The binder covers a patch of the DUF2093 domain-containing protein from Liberibacter where an exposed helix lies beside a group of aromatic side chains on neighboring strands and loops. The binder is a helical miniprotein of 78 residues, and the target sequence may represent a single domain of its protein. All structures and binding outcomes described here are computed predictions rather than experimental measurements.

Target sequence: MHDKTNENMDKAVLNYKDGEFEIILPGSYVICAISGERIPLDRLYYWSVDRREAYANAEMSLKAEKMRK

Starting binder sequence: SLLEEVESELFRMLDAAPNRARGMSSAEIDRFFNELRSEISSKIRDLARRVSEGEEVATMARSLFDQLPNMKAFLLSQ

Predicted starting complex, target first:
Amino acid sequence: MHDKTNENMDKAVLNYKDGEFEIILPGSYVICAISGERIPLDRLYYWSVDRREAYANAEMSLKAEKMRK
Amino acid sequence: SLLEEVESELFRMLDAAPNRARGMSSAEIDRFFNELRSEISSKIRDLARRVSEGEEVATMARSLFDQLPNMKAFLLSQ
């Protein structure tokens, strides 16, 4: 039994939309696609609908945009 | 560099917005984000005139302006 299983069960799964996100699986956080840090849902302000990704802050969002090809 | 300095300032402005909007009514949030968008736009235009990295400035503008509607809508839904 891995400790990672307990953290994964508390990780939320979201559907990202323009101006909102919907909770598919409840949890307390998601993972920033760029930095890997945890983002509490009450501090989740940055995401991409097309990439289905969340970002921890404005800098991470810009880094993701720079990676767009 | 000037580009990096302005980027950092704009990041701080956007990242601080949720805390600054705490407790605001919907009308106040709407006004706040209109003013925030205007200020960010002004700083980006000024930067674009002062640096040669036009594509980098355009990428920064696209990123920041794409995120403003998401942040505003989320705060209005709270």
């Amino acid at each position: 039994m891995h400790d990672k299983t307990n953290e994964n069960m508390d990780k939320a799964v979201l559907n990202y939309k323009d101006g909102e996100f919907e909770i598919i699986l409840p949890g307390s956080y998601v993972i920033c696609a760029i930095s890997g840090e945890r983002i509490p849902l009450d501090r989740l302000y940055y995401w991409s609908v097309d990439r289905r990704e969340a970002y921890a802050n404005a800098e991470m969002s810009l880094k993701a945009e720079k990676m767009r090809k | 560099s000037l580009l990096e300095e302005v980027e950092s300032e704009l990041f701080r402005m956007l990242d601080a917005a949720p805390n600054r909007a705490r407790g605001m009514s919907s009308a106040e949030i709407d006004r706040f984000f209109n003013e925030l968008r205007s200020e960010i736009s002004s700083k980006i235009r000024d930067l674009a005139r002062r640096v040669s990295e036009g594509e980098e400035v355009a990428t920064m503008a696209r990123s920041l302006f794409d995120q403003l509607p998401n942040m505003k809508a989320f705060l209005l839904s709270q």

In the starting model, the binder's first helix sets Phe11, Leu14, Asp15 and Pro18 against a strip running from target Leu62 and Ala58 to Tyr46 and Tyr45. Its third helix follows the target helix, crosses target Trp47 and ends with binder Phe74 beside target Phe21. Each trial mutates the best binder so far, called the reference, and is compared with it. The starting design is the first reference.

## Trial 1: Glu56Asp

Glu56Asp shortens an acidic side chain in the binder's third helix that has no persistent contact with the target. The mutation is strongly disfavored by the calculation and is dropped. No reliable bound arrangement emerges, and the starting contacts do not explain why so conservative a change costs so much.

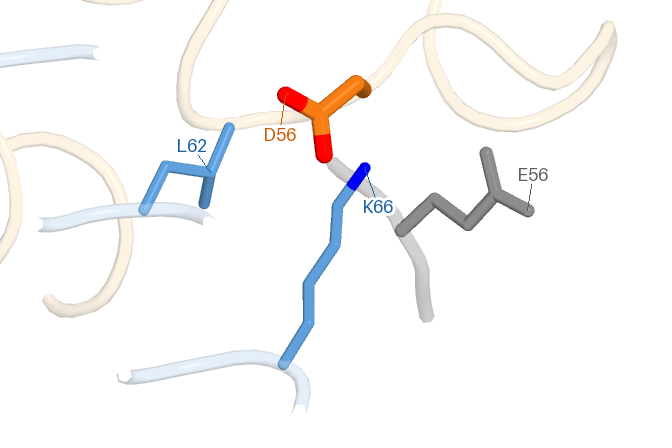
Glu56Asp overlaid on the reference pose near target Leu62 and Lys66, with the old side chain in gray, the new one in orange and target residues in blue. These views use one predicted model apiece and draw its polar contacts as dashes; some don't hold up in repeat predictions, and the text doesn't count them.

## Trial 2: Leu14Lys, Arg62Lys, Gln67Tyr

Leu14Lys puts a charge where the binder touches target Tyr46 and Ala58, and Arg62Lys alters the salt-bridge partner of target Glu65. Gln67Tyr replaces an amide that lies against target Tyr46 and hydrogen-bonds to target Ser61 and the Trp47 backbone. Computed binding goes down sharply, and the reference stands. The variant cannot be placed with confidence. A partly buried lysine or the loss of the glutamine's hydrogen bonds could be responsible, but the effects are not separable.

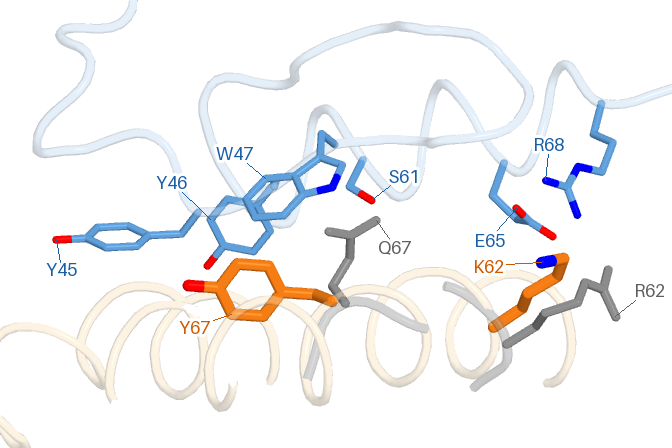
Gln67Tyr and Arg62Lys overlaid on the reference pose, with target Tyr46, Trp47, Ser61 and Glu65.

## Trial 3: Asn70Gln

Binder Asn70, in the third helix, rests on target Trp47 and hydrogen-bonds to the backbone of target Gly19. Asn70Gln lengthens it by a methylene group. The variant is predicted to bind far worse and is set aside. Its position on the target is uncertain; in this sequence background, the longer amide may overshoot the loop that asparagine reaches.

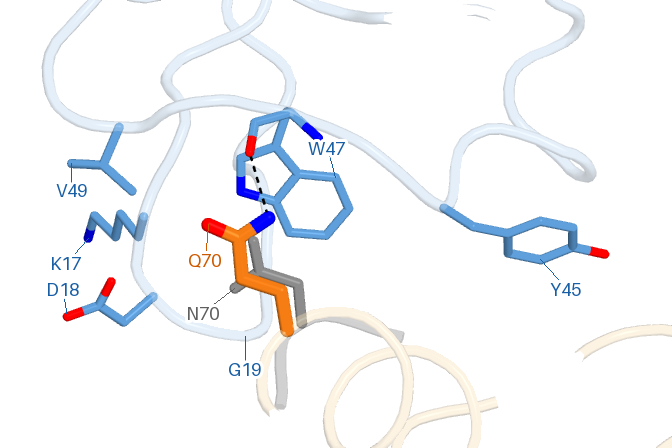
Asn70Gln beside target Asp18, Gly19 and Trp47.

## Trial 4: Phe11Leu, Leu75Arg

Phe11Leu trims a ring that covers target Ala58, Glu59 and Leu62, while Leu75Arg adds charge at a position that only grazes target Tyr45. The pair is predicted to destabilize the complex severely, and neither mutation is kept. No dependable pose is found. Reduced coverage of the target helix is a possible cause, although the arginine may also contribute.

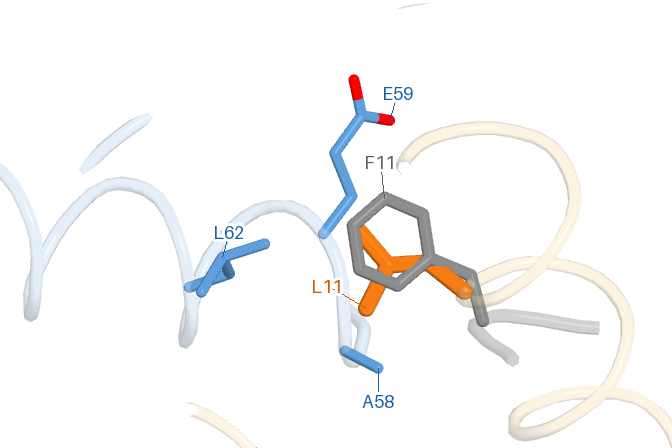
Phe11Leu with target Ala58, Glu59 and Leu62.

## Trial 5: Thr59Met, Ser63Val

Thr59Met changes a third-helix residue lying against target Glu65 and Lys66. One turn along, Ser63Val replaces a serine that touches target Leu62 and Glu65 and hydrogen-bonds to target Ser61 and the Leu62 backbone. The modelled interface improves, and this variant becomes the reference.

Binder Met59 keeps the threonine's neighbors, and Val63 fits against target Ser61, Leu62 and Glu65. The serine's hydrogen bonds disappear, as does the bond from binder Gln67 to target Ser61. Nonpolar coverage of the target's leucine and the aliphatic stems of its charged residues apparently outweighs those losses, although neither mutation can be credited alone.

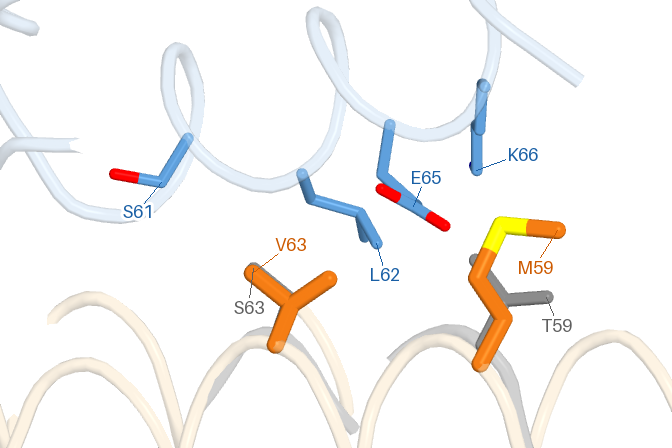
Ser63Val and Thr59Met with target Ser61, Leu62, Glu65 and Lys66.

## Trial 6: Asp15Gln, Phe74Trp

Asp15Gln lengthens and neutralizes a residue that hydrogen-bonds to target Tyr46 and the Ala58 backbone. Phe74Trp enlarges a ring that now meets target Phe21, Asp42 and Tyr45. The calculation strongly disfavors the combination, so the reference is unchanged. With no trustworthy pose to inspect, disrupted hydrogen bonding and crowding by the indole both remain plausible.

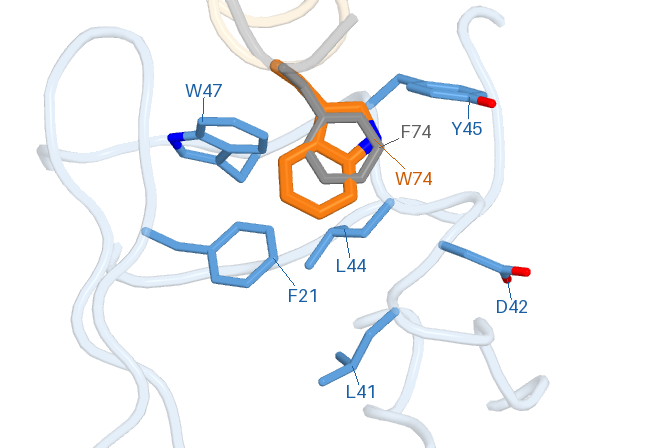
Phe74Trp among target Phe21, Asp42, Tyr45 and Trp47.

## Trial 7: Phe11Lys, Leu14Met, Pro18Ser

Phe11Lys, Leu14Met and Pro18Ser all fall on the binder's first helix. In the reference, the phenylalanine covers target Ala58, Glu59 and Leu62, the leucine touches target Ala58, and the proline meets target Tyr45. Computed binding falls steeply, and the mutations are discarded. The binder finds no well-defined placement, perhaps because lysine and serine make a largely nonpolar contact face too polar.

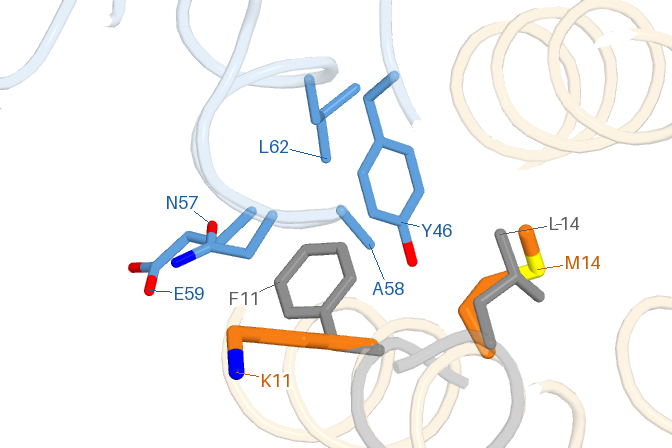
Phe11Lys and Leu14Met overlaid on the reference pose, with target Tyr46, Ala58, Glu59 and Leu62.

## Trial 8: Phe11Asn, Phe74Arg, Leu75Thr

Phe11Asn removes the ring over target Ala58, Glu59 and Leu62, and Phe74Arg replaces the ring beside target Phe21, Asp42 and Tyr45. Leu75Thr alters a marginal contact with target Tyr45. The variant is predicted to bind about as well as the reference, which stays in place.

Binder Asn11 no longer reaches target Leu62, but binder Glu7 and Leu64 now do. Binder Arg74 lies against target Phe21, Tyr45 and Trp47 and hydrogen-bonds to the target backbone at Leu41 and Leu44. Binder Gln78 bonds to the backbone of target Asp42, while the threonine stays peripheral. The gains may offset the losses, and neither phenylalanine appears indispensable in this combination.

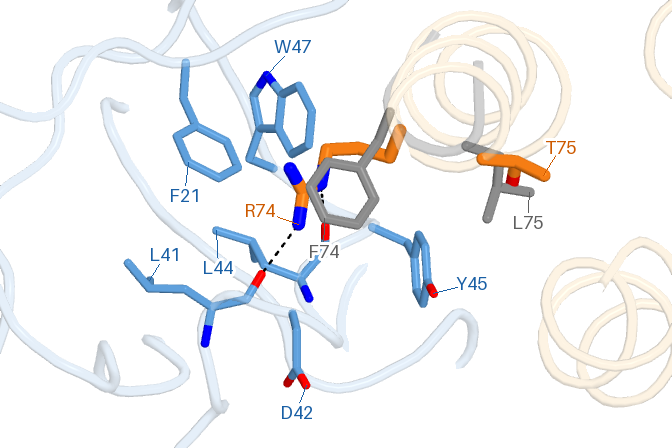
Phe74Arg and Leu75Thr with target Phe21, Leu41, Leu44, Tyr45 and Trp47.

## Trial 9: Asn19Ala, Asn70Gln, Ala73Lys

Asn19Ala changes a first-helix residue with no lasting target contact. Asn70Gln revisits an asparagine that currently touches target Trp47 and bonds to the target backbone at Gly19 and Trp47, and Ala73Lys extends a residue next to target Gly19. Together they are predicted to stabilize the complex, and all three pass into the reference.

Binder Lys73 forms a salt bridge with target Asp18, and binder Gln70 hydrogen-bonds to both the backbone and side chain of target Trp47. The new alanine makes no steady contact. Binder Phe74 gains packing against target Gly19 and Trp47, plus a main-chain hydrogen bond with that glycine. Meanwhile, binder Leu14 loses target Ala58, binder Met60 loses target Leu62, and binder Gln67 loses its bond to target Trp47. Because Asn70Gln alone is strongly disfavored in trial 3, its effect seems to depend on context, possibly on the lysine securing the adjacent target loop.

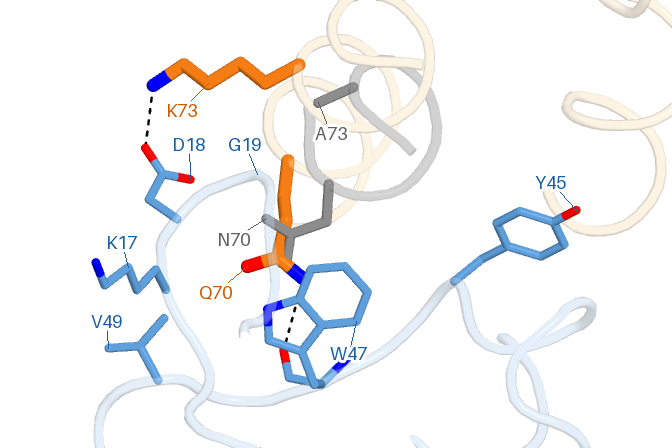
Asn70Gln and Ala73Lys with target Asp18, Gly19 and Trp47.

## Trial 10: Leu68Ala

Leu68Ala shrinks a third-helix side chain that makes no consistent contact with the target. Computed binding goes up, and the mutation is carried forward. The alanine also stays off the interface, but neighboring binder Gln67 recovers its hydrogen bond to the backbone of target Trp47. The benefit is probably indirect, perhaps a small adjustment in how the helix sits.

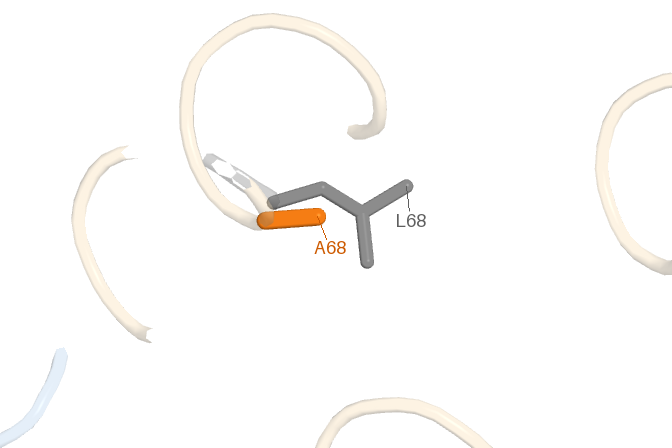
Leu68Ala, with no target residue near enough to be drawn.

## Trial 11: Leu14Glu, Glu56Lys, Met60Phe

Leu14Glu places an acid at a contact with target Tyr46, and Glu56Lys reverses a charge that by now pairs with target Lys66. Met60Phe adds a ring where methionine just brushes target Leu62. The modelled interface deteriorates greatly, and the reference is retained. No credible pose remains. Repulsion between the lysines and the cost of burying a carboxylate are both reasonable explanations.

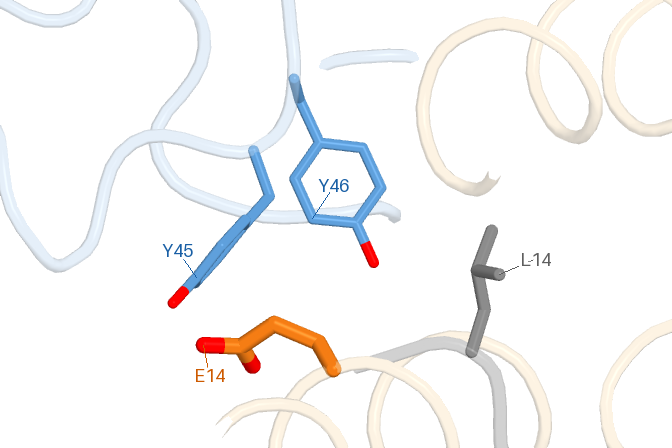
Leu14Glu overlaid on the reference pose, with target Tyr45 and Tyr46.

## Trial 12: Glu7Leu, Val63Ile, Gln67Phe

Glu7Leu changes a neighbor of target Leu62, and Val63Ile enlarges the residue seated against target Ser61, Leu62 and Glu65. Gln67Phe removes the amide that lies on target Tyr46 and bonds to the backbone of target Trp47. This variant is predicted to bind worse and is not adopted.

Binder Leu7 still touches target Leu62, but the isoleucine has no stable contact and the phenylalanine meets only target Ser61. Binder Gln70 also loses its bond to the side chain of target Trp47. The bulkier residues may displace the third helix, and a phenyl ring cannot replace the amide's hydrogen bond.

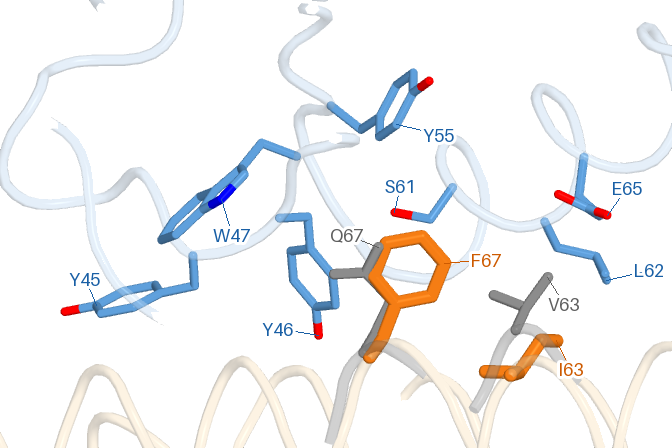
Gln67Phe and Val63Ile with target Tyr46, Trp47, Ser61, Leu62 and Glu65.

## Trial 13: Glu7Trp, Phe11Leu, Pro18Phe

Glu7Trp and Pro18Phe introduce aromatic rings at contacts with target Leu62 and Tyr45, respectively. Between them, Phe11Leu reduces the side chain over target Ala58, Glu59 and Leu62. The set is heavily disfavored by the calculation and is left behind.

Binder Trp7 touches target Leu62, which binder Leu11 fails to reach. Binder Phe18 spans target Tyr45 and Tyr46, and binder Ala19 and Arg22 also gain target contacts. However, binder Met71 loses target Tyr46 and binder Phe74 loses target Tyr45, suggesting that the first helix claims the tyrosines at the expense of the third.

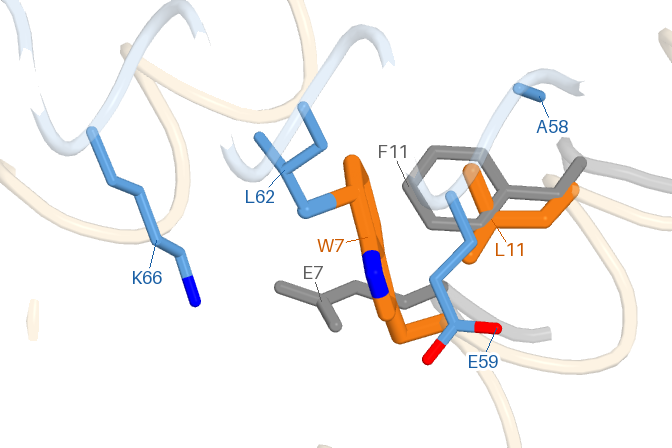
Phe11Leu and Glu7Trp with target Ala58, Glu59, Leu62 and Lys66.

## Trial 14: Pro18Ile

Pro18Ile exchanges the compact ring resting on target Tyr45 for a branched side chain. It is predicted to destabilize the complex greatly, so proline stays. The variant has no convincing bound pose. Hydrophobicity alone seems insufficient here, and proline's shape or its constraint on the backbone may be what matters.

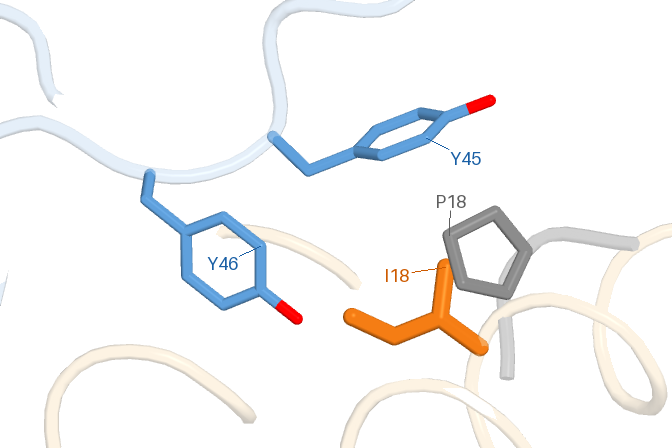
Pro18Ile beside target Tyr45 and Tyr46.

## Trial 15: Phe11Lys, Leu14Trp, Lys73Arg

Phe11Lys brings a charge to the contact with target Ala58, Glu59 and Leu62, and Leu14Trp adds bulk against target Tyr46. Lys73Arg swaps the cation paired with target Asp18. Computed binding drops far below that of the reference, which is kept. The binder's placement is unresolved. Since arginine preserves the charge, the first-helix mutations are the likelier cause, though none is tested alone.

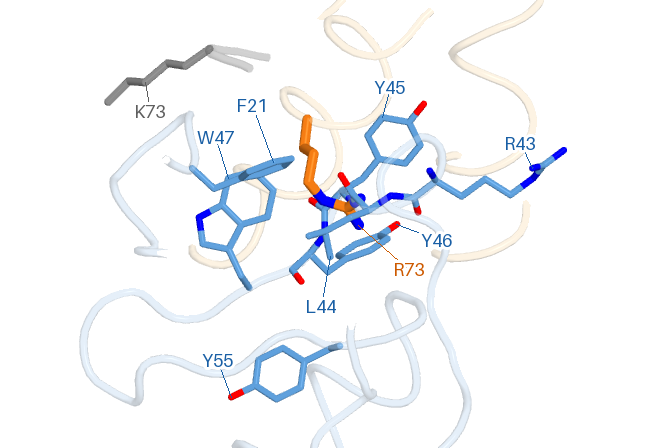
Lys73Arg overlaid on the reference pose, with target Phe21, Tyr45, Tyr46 and Trp47.

## Trial 16: Asp15Ser

Binder Asp15 hydrogen-bonds to target Tyr46 through its backbone and side chain, and also to the backbone of target Ala58. Asp15Ser substitutes a short, neutral hydroxyl side chain. The variant is predicted to bind much worse, and aspartate is retained. No reliable complex is obtained. Together with the glutamine variant of trial 6, this suggests that the site depends on the carboxylate's particular reach and charge.

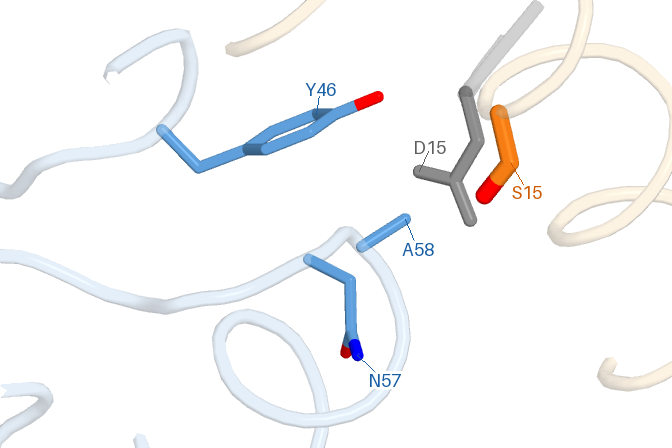
Asp15Ser with target Tyr46, Asn57 and Ala58.

## Trial 17: Phe74Ser

Phe74Ser removes the ring from a residue nestled among target Gly19, Phe21, Tyr45 and Trp47. The modelled interface deteriorates sharply, and the reference holds. Serine only skims target Leu44 and Tyr45. Binder Met71 picks up target Tyr45, but binder Asp15 loses its backbone bond to target Tyr46. Since arginine is accommodated here in trial 8, the likely problem is that serine is too small to fill the site.

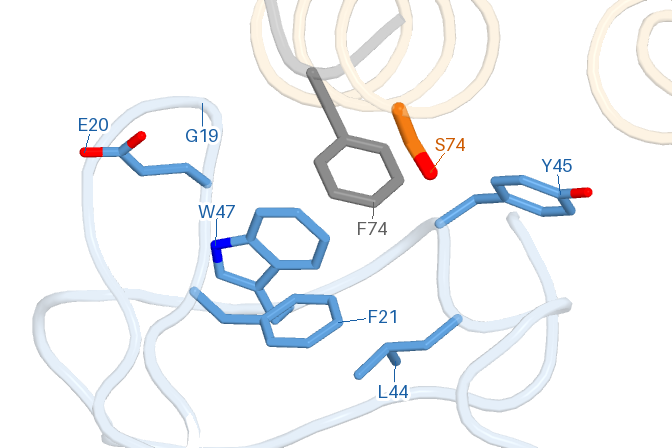
Phe74Ser with target Gly19, Phe21, Leu44, Tyr45 and Trp47.

## The resulting design

The best design overall is that of trial 10, which is predicted to bind far better than the start and has a confidently modelled interface. It carries Asn19Ala, Thr59Met, Ser63Val, Leu68Ala, Asn70Gln and Ala73Lys.

Final binder sequence: SLLEEVESELFRMLDAAPARARGMSSAEIDRFFNELRSEISSKIRDLARRVSEGEEVAMMARVLFDQAPQMKKFLLSQ

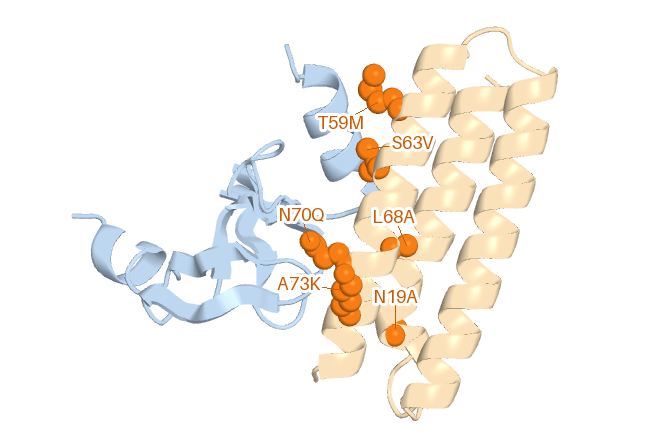
The whole final complex, with the target in pale blue, the binder in pale orange and side chains that differ from the start as orange spheres.

## What the predictions favor

Around the target's aromatic residues, single mutations give the clearest guidance. The predictions favor aspartate at binder position 15 to bond with target Tyr46 and Ala58, proline at 18 against target Tyr45, and a large side chain such as phenylalanine at 74, among target Phe21, Tyr45 and Trp47. Away from this group, they prefer glutamate to aspartate at binder position 56, and alanine to leucine at 68.

The remaining preferences rest on combined mutations and are less certain. Along the target helix, the calculation favors nonpolar coverage by binder Met59 and Val63, with Phe11 alongside and Leu14 on the adjoining target tyrosine. At target Trp47 it favors hydrogen-bonding amides at binder positions 67 and 70, with Gln70 favored only in designs that also pair binder Lys73 with target Asp18.

The predictions argue against serine at binder positions 15 or 74 and bulky replacements for Pro18. More tentatively, they disfavor charged or oversized residues at 14, lysine or leucine at 11, and aromatic rings at 67. Overall, they favor close-fitting nonpolar side chains on the target helix, a well-filled aromatic site, and polar groups able to reach the target's exposed backbone.